Researcher: What is the target, and where does the binder sit?

Modeller: It is a NifB/NifX family molybdenum-iron cluster-binding protein from Cerasicoccus, possibly just one domain. An antibody Fv covers strands, loops and a helix toward its C-terminal end. Every structure and effect here comes from comparing predicted complexes, not from measurement.

Researcher: The target sequence is: MTITQNIHRLAVPVETNDGLDSKICPHFGKAPFFALVDTDGSNFECLTAESARLTGECAPIQGLTQRGCRILFGQNMGRGALLRAHEAGLLIFHAAGCRTVAEILKVHQDGLSIDLPDSALCDHHEHGHHHGHDHCECEH

The starting design, numbered sequentially along each chain, is: VH: EVQLLESGGGLVQPGGSLRLSCAASGLTSESYLSTWVRQAPGKGLEWVSGITDIGGSIYYADSVKGRFTISRDNSKNTLYLQMNSLRAEDTAVYYCAKVKYGQGTFYYWGQGTLVTVSS VL: DIQMTQSPSSLSASVGDRVTITCRSSQGFNNLVAWYQQKPEKAPQSLIYANIILQSGVPSRFSGSGSGTDFTLTISNLQPEDFATYYCQQFDGGLYTFGGGTKVEIK

This is the structural model for those sequences.
Amino acid sequence: MTITQNIHRLAVPVETNDGLDSKICPHFGKAPFFALVDTDGSNFECLTAESARLTGECAPIQGLTQRGCRILFGQNMGRGALLRAHEAGLLIFHAAGCRTVAEILKVHQDGLSIDLPDSALCDHHEHGHHHGHDHCECEH
Amino acid sequence: EVQLLESGGGLVQPGGSLRLSCAASGLTSESYLSTWVRQAPGKGLEWVSGITDIGGSIYYADSVKGRFTISRDNSKNTLYLQMNSLRAEDTAVYYCAKVKYGQGTFYYWGQGTLVTVSS
Amino acid sequence: DIQMTQSPSSLSASVGDRVTITCRSSQGFNNLVAWYQQKPEKAPQSLIYANIILQSGVPSRFSGSGSGTDFTLTISNLQPEDFATYYCQQFDGGLYTFGGGTKVEIK
């Protein structure tokens, strides 16, 4: 049996532009950069958050989609951004236990990514969610 | 329906060896990591080792590194744990478990096989 | 290895009570926790994953919460079938670590 090759482009919010060693930013909406890379580790690209966004976007969902991203890793995302990512057809995974893009790639290649459908997250956060920060919480 | 069945447990002397097997049936493509988890009598759960279905990544807890070897035979849908240099503290029920894709949790469990290491 | 500190190690409660079990991870940041229920002489069962998401068939009286390093499992309106041992568990790059367990007993 031949395993079907499924190479997709993923995006990761990062604190720095250090290639695959870039550190994950836990706050999707506040990330200074987005690392883009194919699931096999090829074609790495790092964008500033400003250059990733389309005009009028708060989070760069459509900008990343237009650059061919099909997979988004997030941790603290606003409910609106998560909904828009799902509407754009993005697969959303959590970077549990990972600190760098390289670790995300390994976990994803191993099939250990955690799938976070938006129906599993609480929407008790205000629009724009909890008050002066952009991470999503089911609470409290 | 997914079923996991462990075998190969028994009584062994310190310094001895055992090979555990876990036969799986009913699996779809939804499991990516196969693991061994053990529980000493009256104690909590301890993760021991894991092997991924694709890529062949292998992971060990520090407590067993160098003594235990995880492997699998995909043609038989069987997971193995070779346990060498056994110690009294390895006495436990050994469970086979598999991670459910997208959850990162041990969703599929066998019923366990007892390993007793005693003089 | 990362450590999970689970407390209390045991508790006694009555049917109808609200109980809370806590886990603390030695490392925070990008961490998610799973919870398991184990009844005597049985294999553990997955209860909650990704901190808050109930497995199919788990009653709504179970809930999870927490982020960073601090995580909780809450059982509201405790039922007779809930007397069991509960474990938290984290994942770190292919390595898994369980908490020490919390035995919930009938008062």

The first step is light F29L+Y49T+I53G. F29 grazes target Q75, Y49 has no steady contact, and I53 rests on A120. Would binding suffer?

Modeller: Yes, predicted binding suffers badly, and the start remains the running best. No reliable pose emerges. Shrinking these side chains may undermine the light loops, but no single change can be blamed.

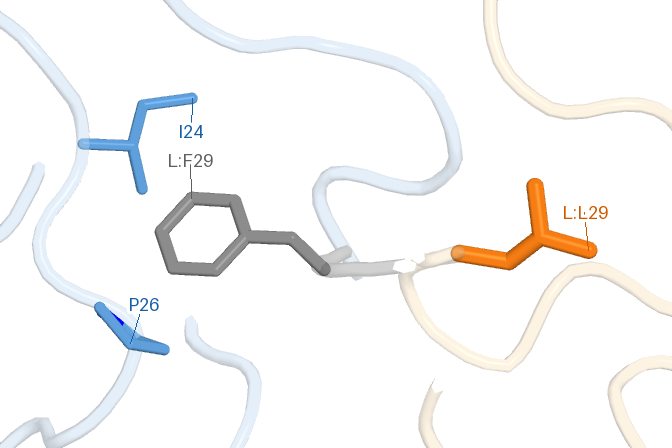
Light F29L, overlaid on the earlier pose near I24 and P26, with old side chains gray, new ones orange and target residues blue. In every panel, a dashed line is a polar contact in that particular model; a bond that most other predictions lack is treated as absent in the text.

Researcher: Heavy Y101 lies against target G111, and heavy G102 makes a backbone hydrogen bond with D115. Is it correct that heavy Y101E+G102R outperforms the running best?

Modeller: Correct, as predicted, and it becomes the running best. R102 keeps the backbone bond, adds a salt bridge to D115 and packs against F93, while E101 only skims G111. Light L32 and A50 also reach target P117. Arginine probably drives the gain, pairing its charge with an acid and its long stem with a ring, though it is never tested alone.

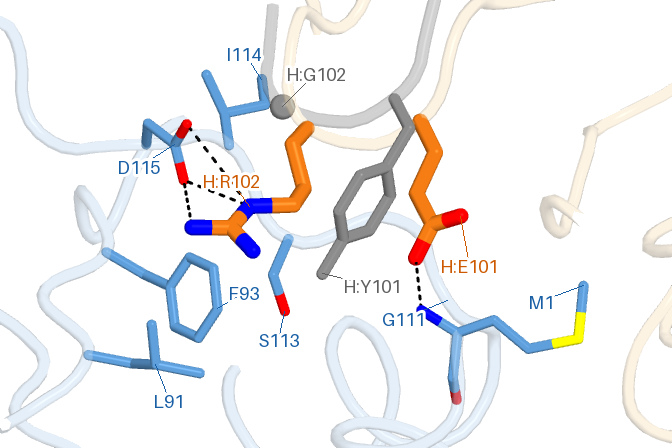
Heavy Y101E+G102R near target F93, G111 and D115.

Researcher: Heavy G55 has no steady partner, heavy G104 brushes target I114, and light N30 hydrogen-bonds to Q75 and the G97 and C98 backbone. Tell me what heavy G55R+G104V + light N30Y does to affinity.

Modeller: It lowers predicted affinity sharply. R55 forms a salt bridge with target D110, V104 packs on I114, and Y30 reaches P26 and H27. However, heavy R102 loses its backbone bond to D115, so valine may distort CDR-H3.

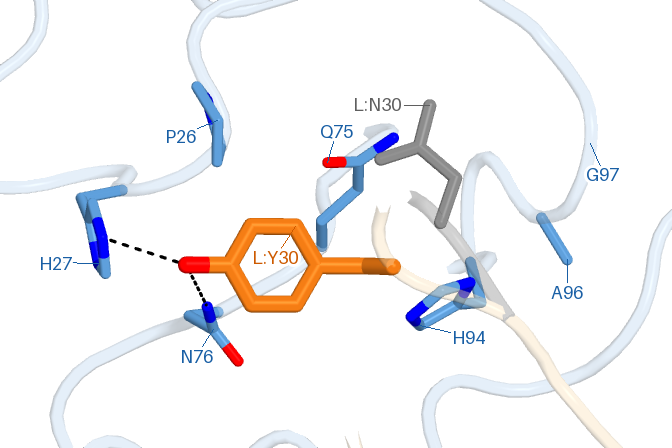
Light N30Y near target P26, H27 and Q75.

Researcher: Would heavy I54K + light F91M+G93V help or hurt? I54 touches target Q5, F91 nestles among A96, V107, L112 and I114, and G93 skims G97 and V107.

Modeller: Hurt, in the prediction. K54 bonds to the target's T4 backbone and V93 meets V107 and L112, but M91 retains only a faint touch on I114. Flexible methionine probably covers this hydrophobic patch less well than a broad ring.

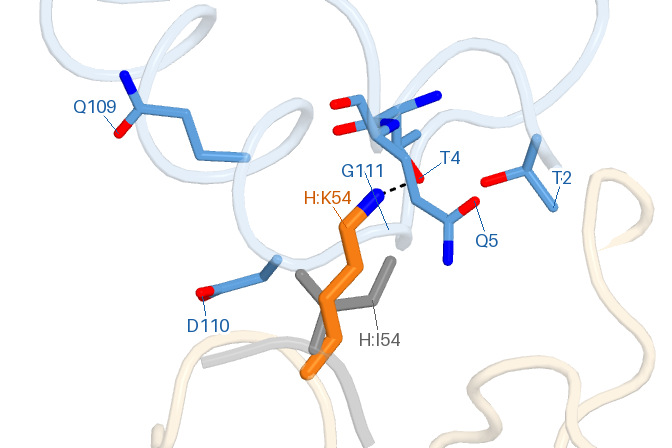
Heavy I54K near target T4 and Q5.

Researcher: Heavy S29 grazes target M1, and light I53 now leans on P117. Weaker or stronger with heavy S29A + light I53V?

Modeller: Neither, as modelled, so the running best stays. Both smaller residues lose touch with the target, suggesting these edge contacts contribute little.

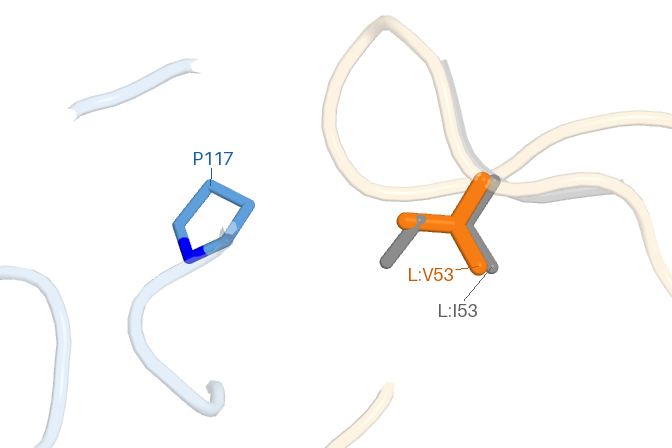
Light I53V beside target P117.

Researcher: Light N30 still bonds to target Q75, G97 and C98, and light I52 touches S119. If light N30Y+I52T were made, would binding suffer?

Modeller: No, it is predicted to hold steady, and neither change is kept. T52 still meets S119, while Y30 trades the hydrogen bonds for packing on P26 and Q75. The ring seems to compensate for them.

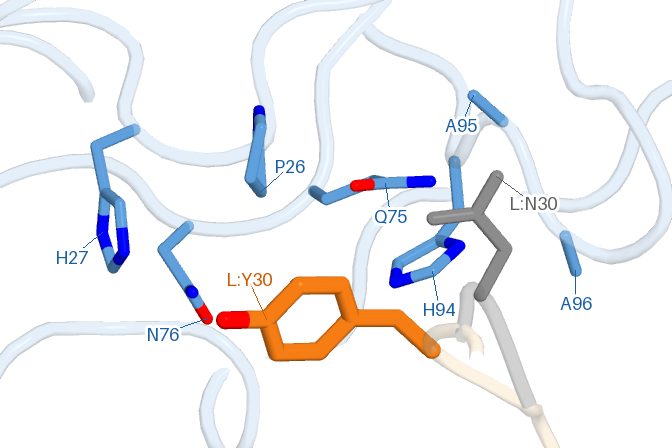
Light N30Y near target P26 and Q75.

Researcher: Heavy E30 has no steady contact, heavy G104 brushes target I114, and light F29 now packs on R99. Does heavy E30D+G104F + light F29Q outperform the running best?

Modeller: No, it is predicted to underperform by far, with no dependable pose. Like valine, phenylalanine may be too bulky at heavy 104, though losing the light F29 ring could also matter.

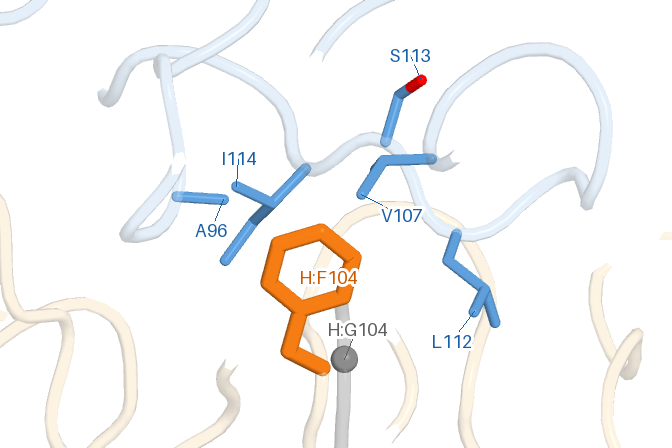
Heavy G104F near target L112 and I114.

Researcher: Tell me what heavy I54K + light D92Y+G93V does to affinity. I54 touches target Q5, D92 and G93 skim G97, and G93 also brushes V107.

Modeller: It raises predicted affinity, giving a new running best. Y92 packs on target G97, R99 and E103 and hydrogen-bonds to E103. V93 bonds to G97 through its backbone and lies against E103, K106 and V107, while K54 hardly reaches Q5. I54K and G93V also appeared in the fourth step, so the difference lies in keeping light F91, adding Y92, or both.

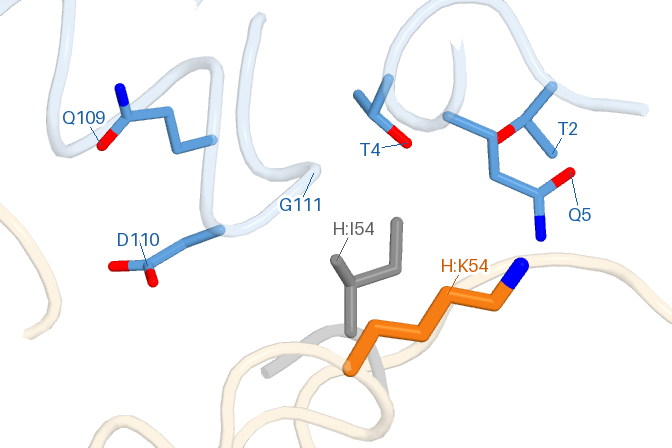
Heavy I54K near target Q5 and D110.

Researcher: Heavy E101 skims target G111, light A50 touches P117, and light Y92 bonds to E103. Would heavy E101R + light A50Y+Y92D help or hurt?

Modeller: Hurt, and greatly, by prediction. The pose shifts: R101 meets target M1 and Y50 covers I114, D115 and P117, but D92 has no steady partner and light N30 leaves Q75. Tyrosine at 50 may push the binder aside just as the grip at 92 disappears.

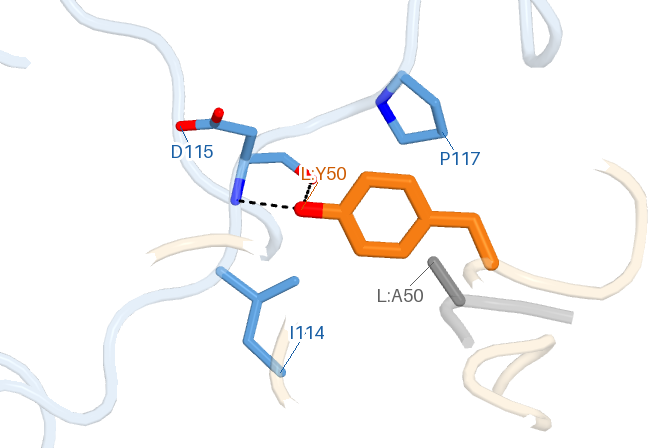
Light A50Y near target I114, D115 and P117.

Researcher: Weaker or stronger with heavy E101Q + light V93E? E101 skims target G111, and V93 holds G97, E103, K106 and V107.

Modeller: Weaker, as computed. Q101 makes only glancing contacts. E93 loses the G97 backbone bond and sits near target E103, while light Y92 moves its hydrogen bond from E103 to R99. Repulsion between the glutamates is a likely cause.

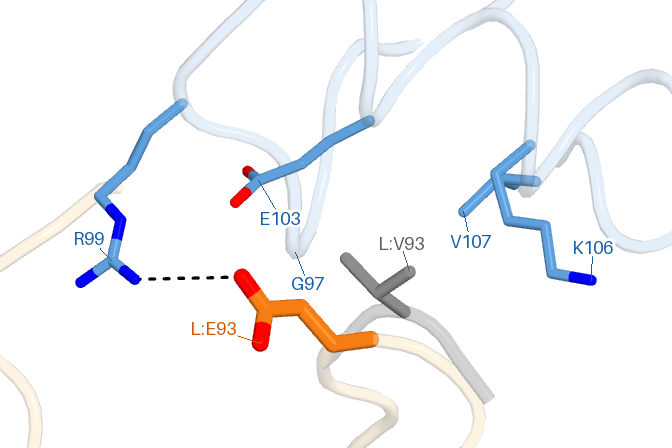
Light V93E near target G97 and E103.

Researcher: Heavy G55 lacks a partner, light N30 bonds to target Q75, G97 and C98, and light N51 grazes S119. With heavy G55R + light N30Y+N51T, would binding suffer?

Modeller: No, predicted binding improves, and this becomes the running best. R55 hydrogen-bonds to target Q109 and forms a salt bridge with D110, despite K106 nearby. Y30 packs on P26 and Q75, and T51 has no steady contact. Since N30Y looked neutral earlier, R55 is the likeliest contributor. This also points to heavy G104V as the third step's problem.

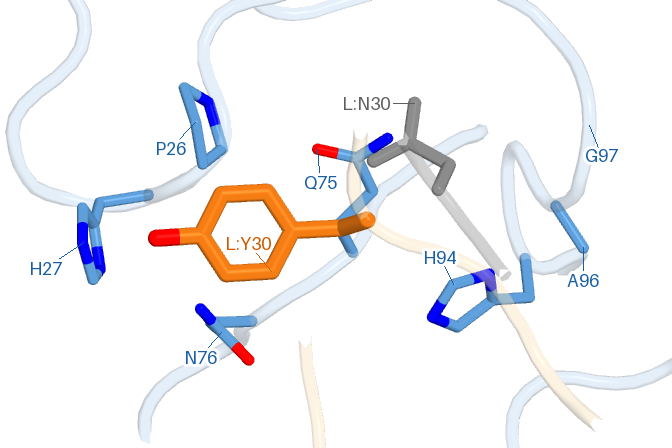
Light N30Y near target P26 and Q75.

Researcher: Heavy Y59 hydrogen-bonds to target K106 and D110, and light N31 packs on A96 and bonds to the G97 backbone. Is it correct that heavy Y59R + light N31L outperforms the running best?

Modeller: Incorrect; it is predicted to fall far short. R59 gains a salt bridge to D110 but brings positive charge close to K106, and L31 only grazes G97. Neutral tyrosine can bond to both charges, whereas arginine probably repels one. Leucine's side chain cannot replace the lost hydrogen bond.

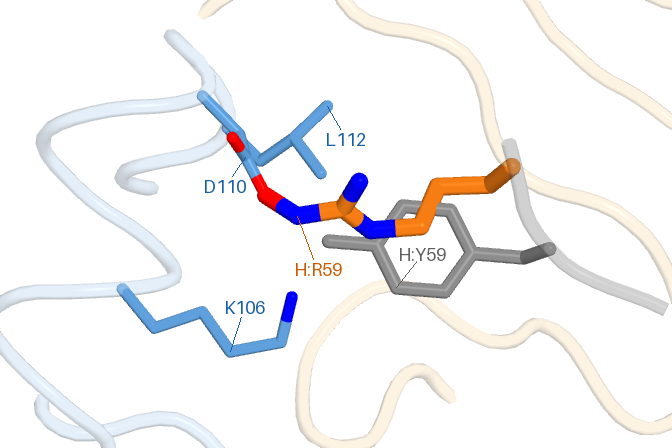
Heavy Y59R near target K106 and D110.

Researcher: Tell me what light F29W+A50K+V93E does to affinity. F29 packs on target G97 and R99, A50 on P117, and V93 on E103 and V107.

Modeller: It lowers predicted affinity steeply, and the pose shifts. W29 keeps only R99 and K50 moves to I114. E93 forms a salt bridge with R99 but again lies near E103. Repulsion and added bulk may together unseat the light chain.

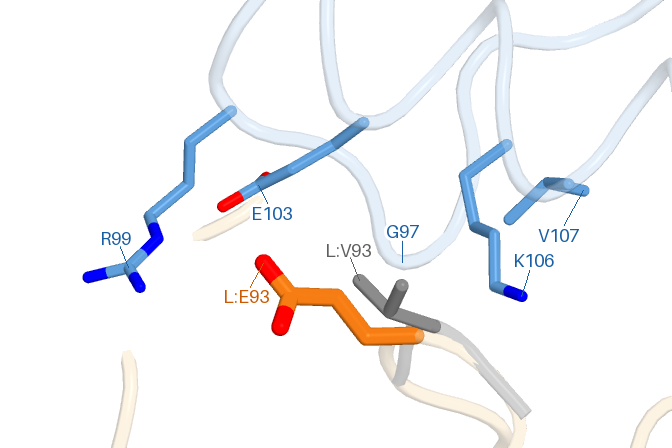
Light V93E near target R99 and E103.

Researcher: Light N31 bonds to target G97, L32 spans H94, A96, I114 and P117, and V93 meets G97, E103 and V107. Would light N31S+L32Y+V93I help or hurt?

Modeller: Hurt, according to the prediction. S31 loses its bond, Y32 keeps only A96 and I114, and light Y30 leaves P26 and Q75. I93 retains the backbone bond but swaps V107 for K106. The original side chains seem to fit this surface more closely.

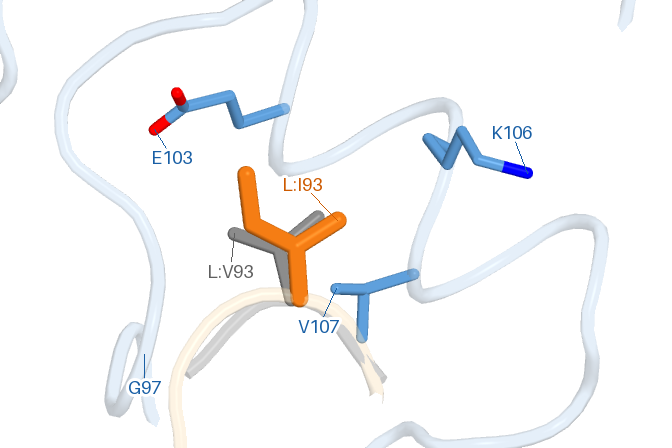
Light V93I near target E103, K106 and V107.

Researcher: Heavy R55 engages target Q109 and D110, Y59 bridges K106 and D110, and Q103 brushes I114. Weaker or stronger with heavy R55F+Y59A+Q103G?

Modeller: Much weaker, as modelled, with no trustworthy pose. Stripping polar partners from K106, Q109 and D110 plausibly removes an anchor.

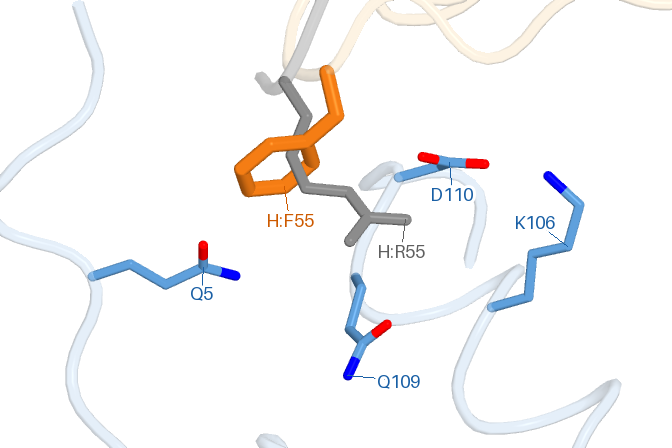
Heavy R55F near target K106, Q109 and D110.

Researcher: Heavy R102 holds target F93 and D115, heavy G104 brushes I114, and light Y92 bonds to E103. If heavy R102L+G104E + light Y92E were made, would binding suffer?

Modeller: Yes, predicted binding suffers severely. The binder slides, putting L102 on target P117 and A120, E104 on H86, and E92 along H94 to A96. Losing the D115 salt bridge while enlarging heavy 104 and making light 92 acidic probably disfavors the earlier pose.

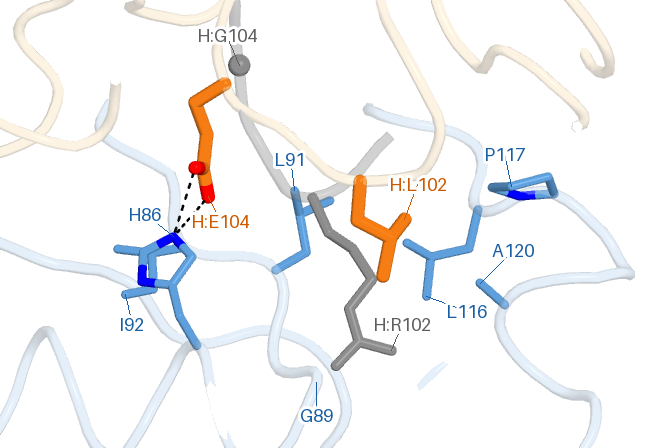
Heavy R102L+G104E near target H86, P117 and A120, with the old binder overlaid on the new pose.

Researcher: Heavy R55 pairs with target D110, light F29 packs on G97 and R99, and light V93 on E103 and V107. Does heavy R55D + light F29T+V93D outperform the running best?

Modeller: No, it is predicted to underperform by a wide margin. The pose is different, and none of the new residues keeps a steady contact. In the earlier pose the aspartates would face target D110 and E103, so repulsion is a reasonable explanation.

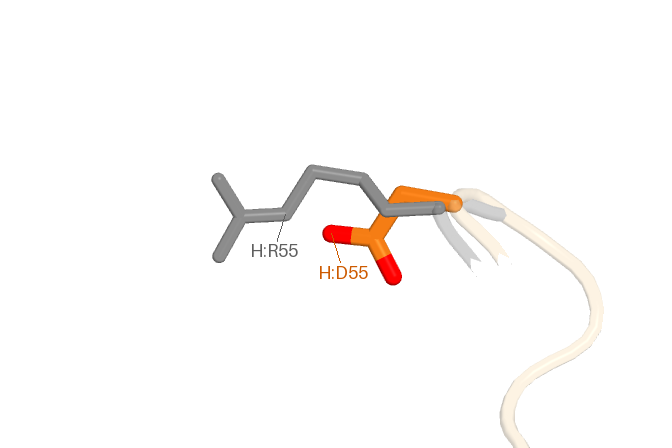
Heavy R55D, with the old binder overlaid on the new pose and no target residue close enough to draw.

Researcher: Which design is best overall?

Modeller: The one from the eleventh step, carrying heavy I54K+G55R+Y101E+G102R and light N30Y+N51T+D92Y+G93V. It is predicted to bind far better than the start, with a confidently modelled interface.

Its sequence is: VH: EVQLLESGGGLVQPGGSLRLSCAASGLTSESYLSTWVRQAPGKGLEWVSGITDKRGSIYYADSVKGRFTISRDNSKNTLYLQMNSLRAEDTAVYYCAKVKERQGTFYYWGQGTLVTVSS VL: DIQMTQSPSSLSASVGDRVTITCRSSQGFYNLVAWYQQKPEKAPQSLIYATIILQSGVPSRFSGSGSGTDFTLTISNLQPEDFATYYCQQFYVGLYTFGGGTKVEIK

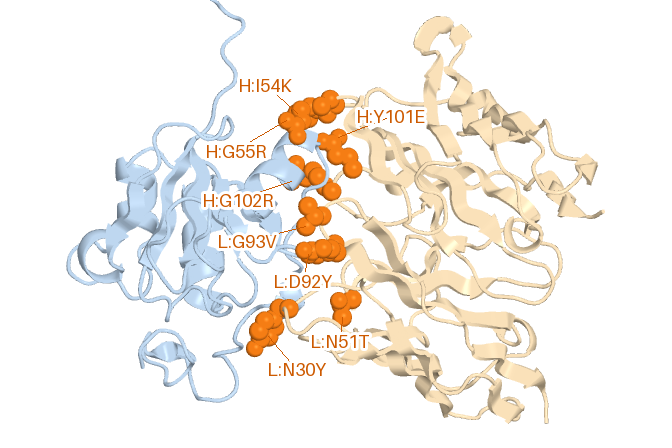
The final complex, with the target pale blue, the binder pale orange and side chains that differ from the start as orange spheres.

Researcher: What does this target want from a binder?

Modeller: On the heavy chain, the predictions favor arginines at 55 and 102 facing target D110 and D115, with a neutral tyrosine at 59 bridging K106 and D110. On the light chain, they favor hydrophobic F91 against target V107 and L112, L32 against A96 and I114, and aromatic F29 beside R99. Light N31 and compact V93 bond to the G97 backbone, while Y92 offers a hydroxyl to E103.

They disfavor acids at light 92 and 93 or heavy 55, extra positive charge at heavy 59, and bulk at heavy 104 or light 50. Because every step combines changes, these preferences are inferences, and a new salt bridge is no assurance of better predicted binding.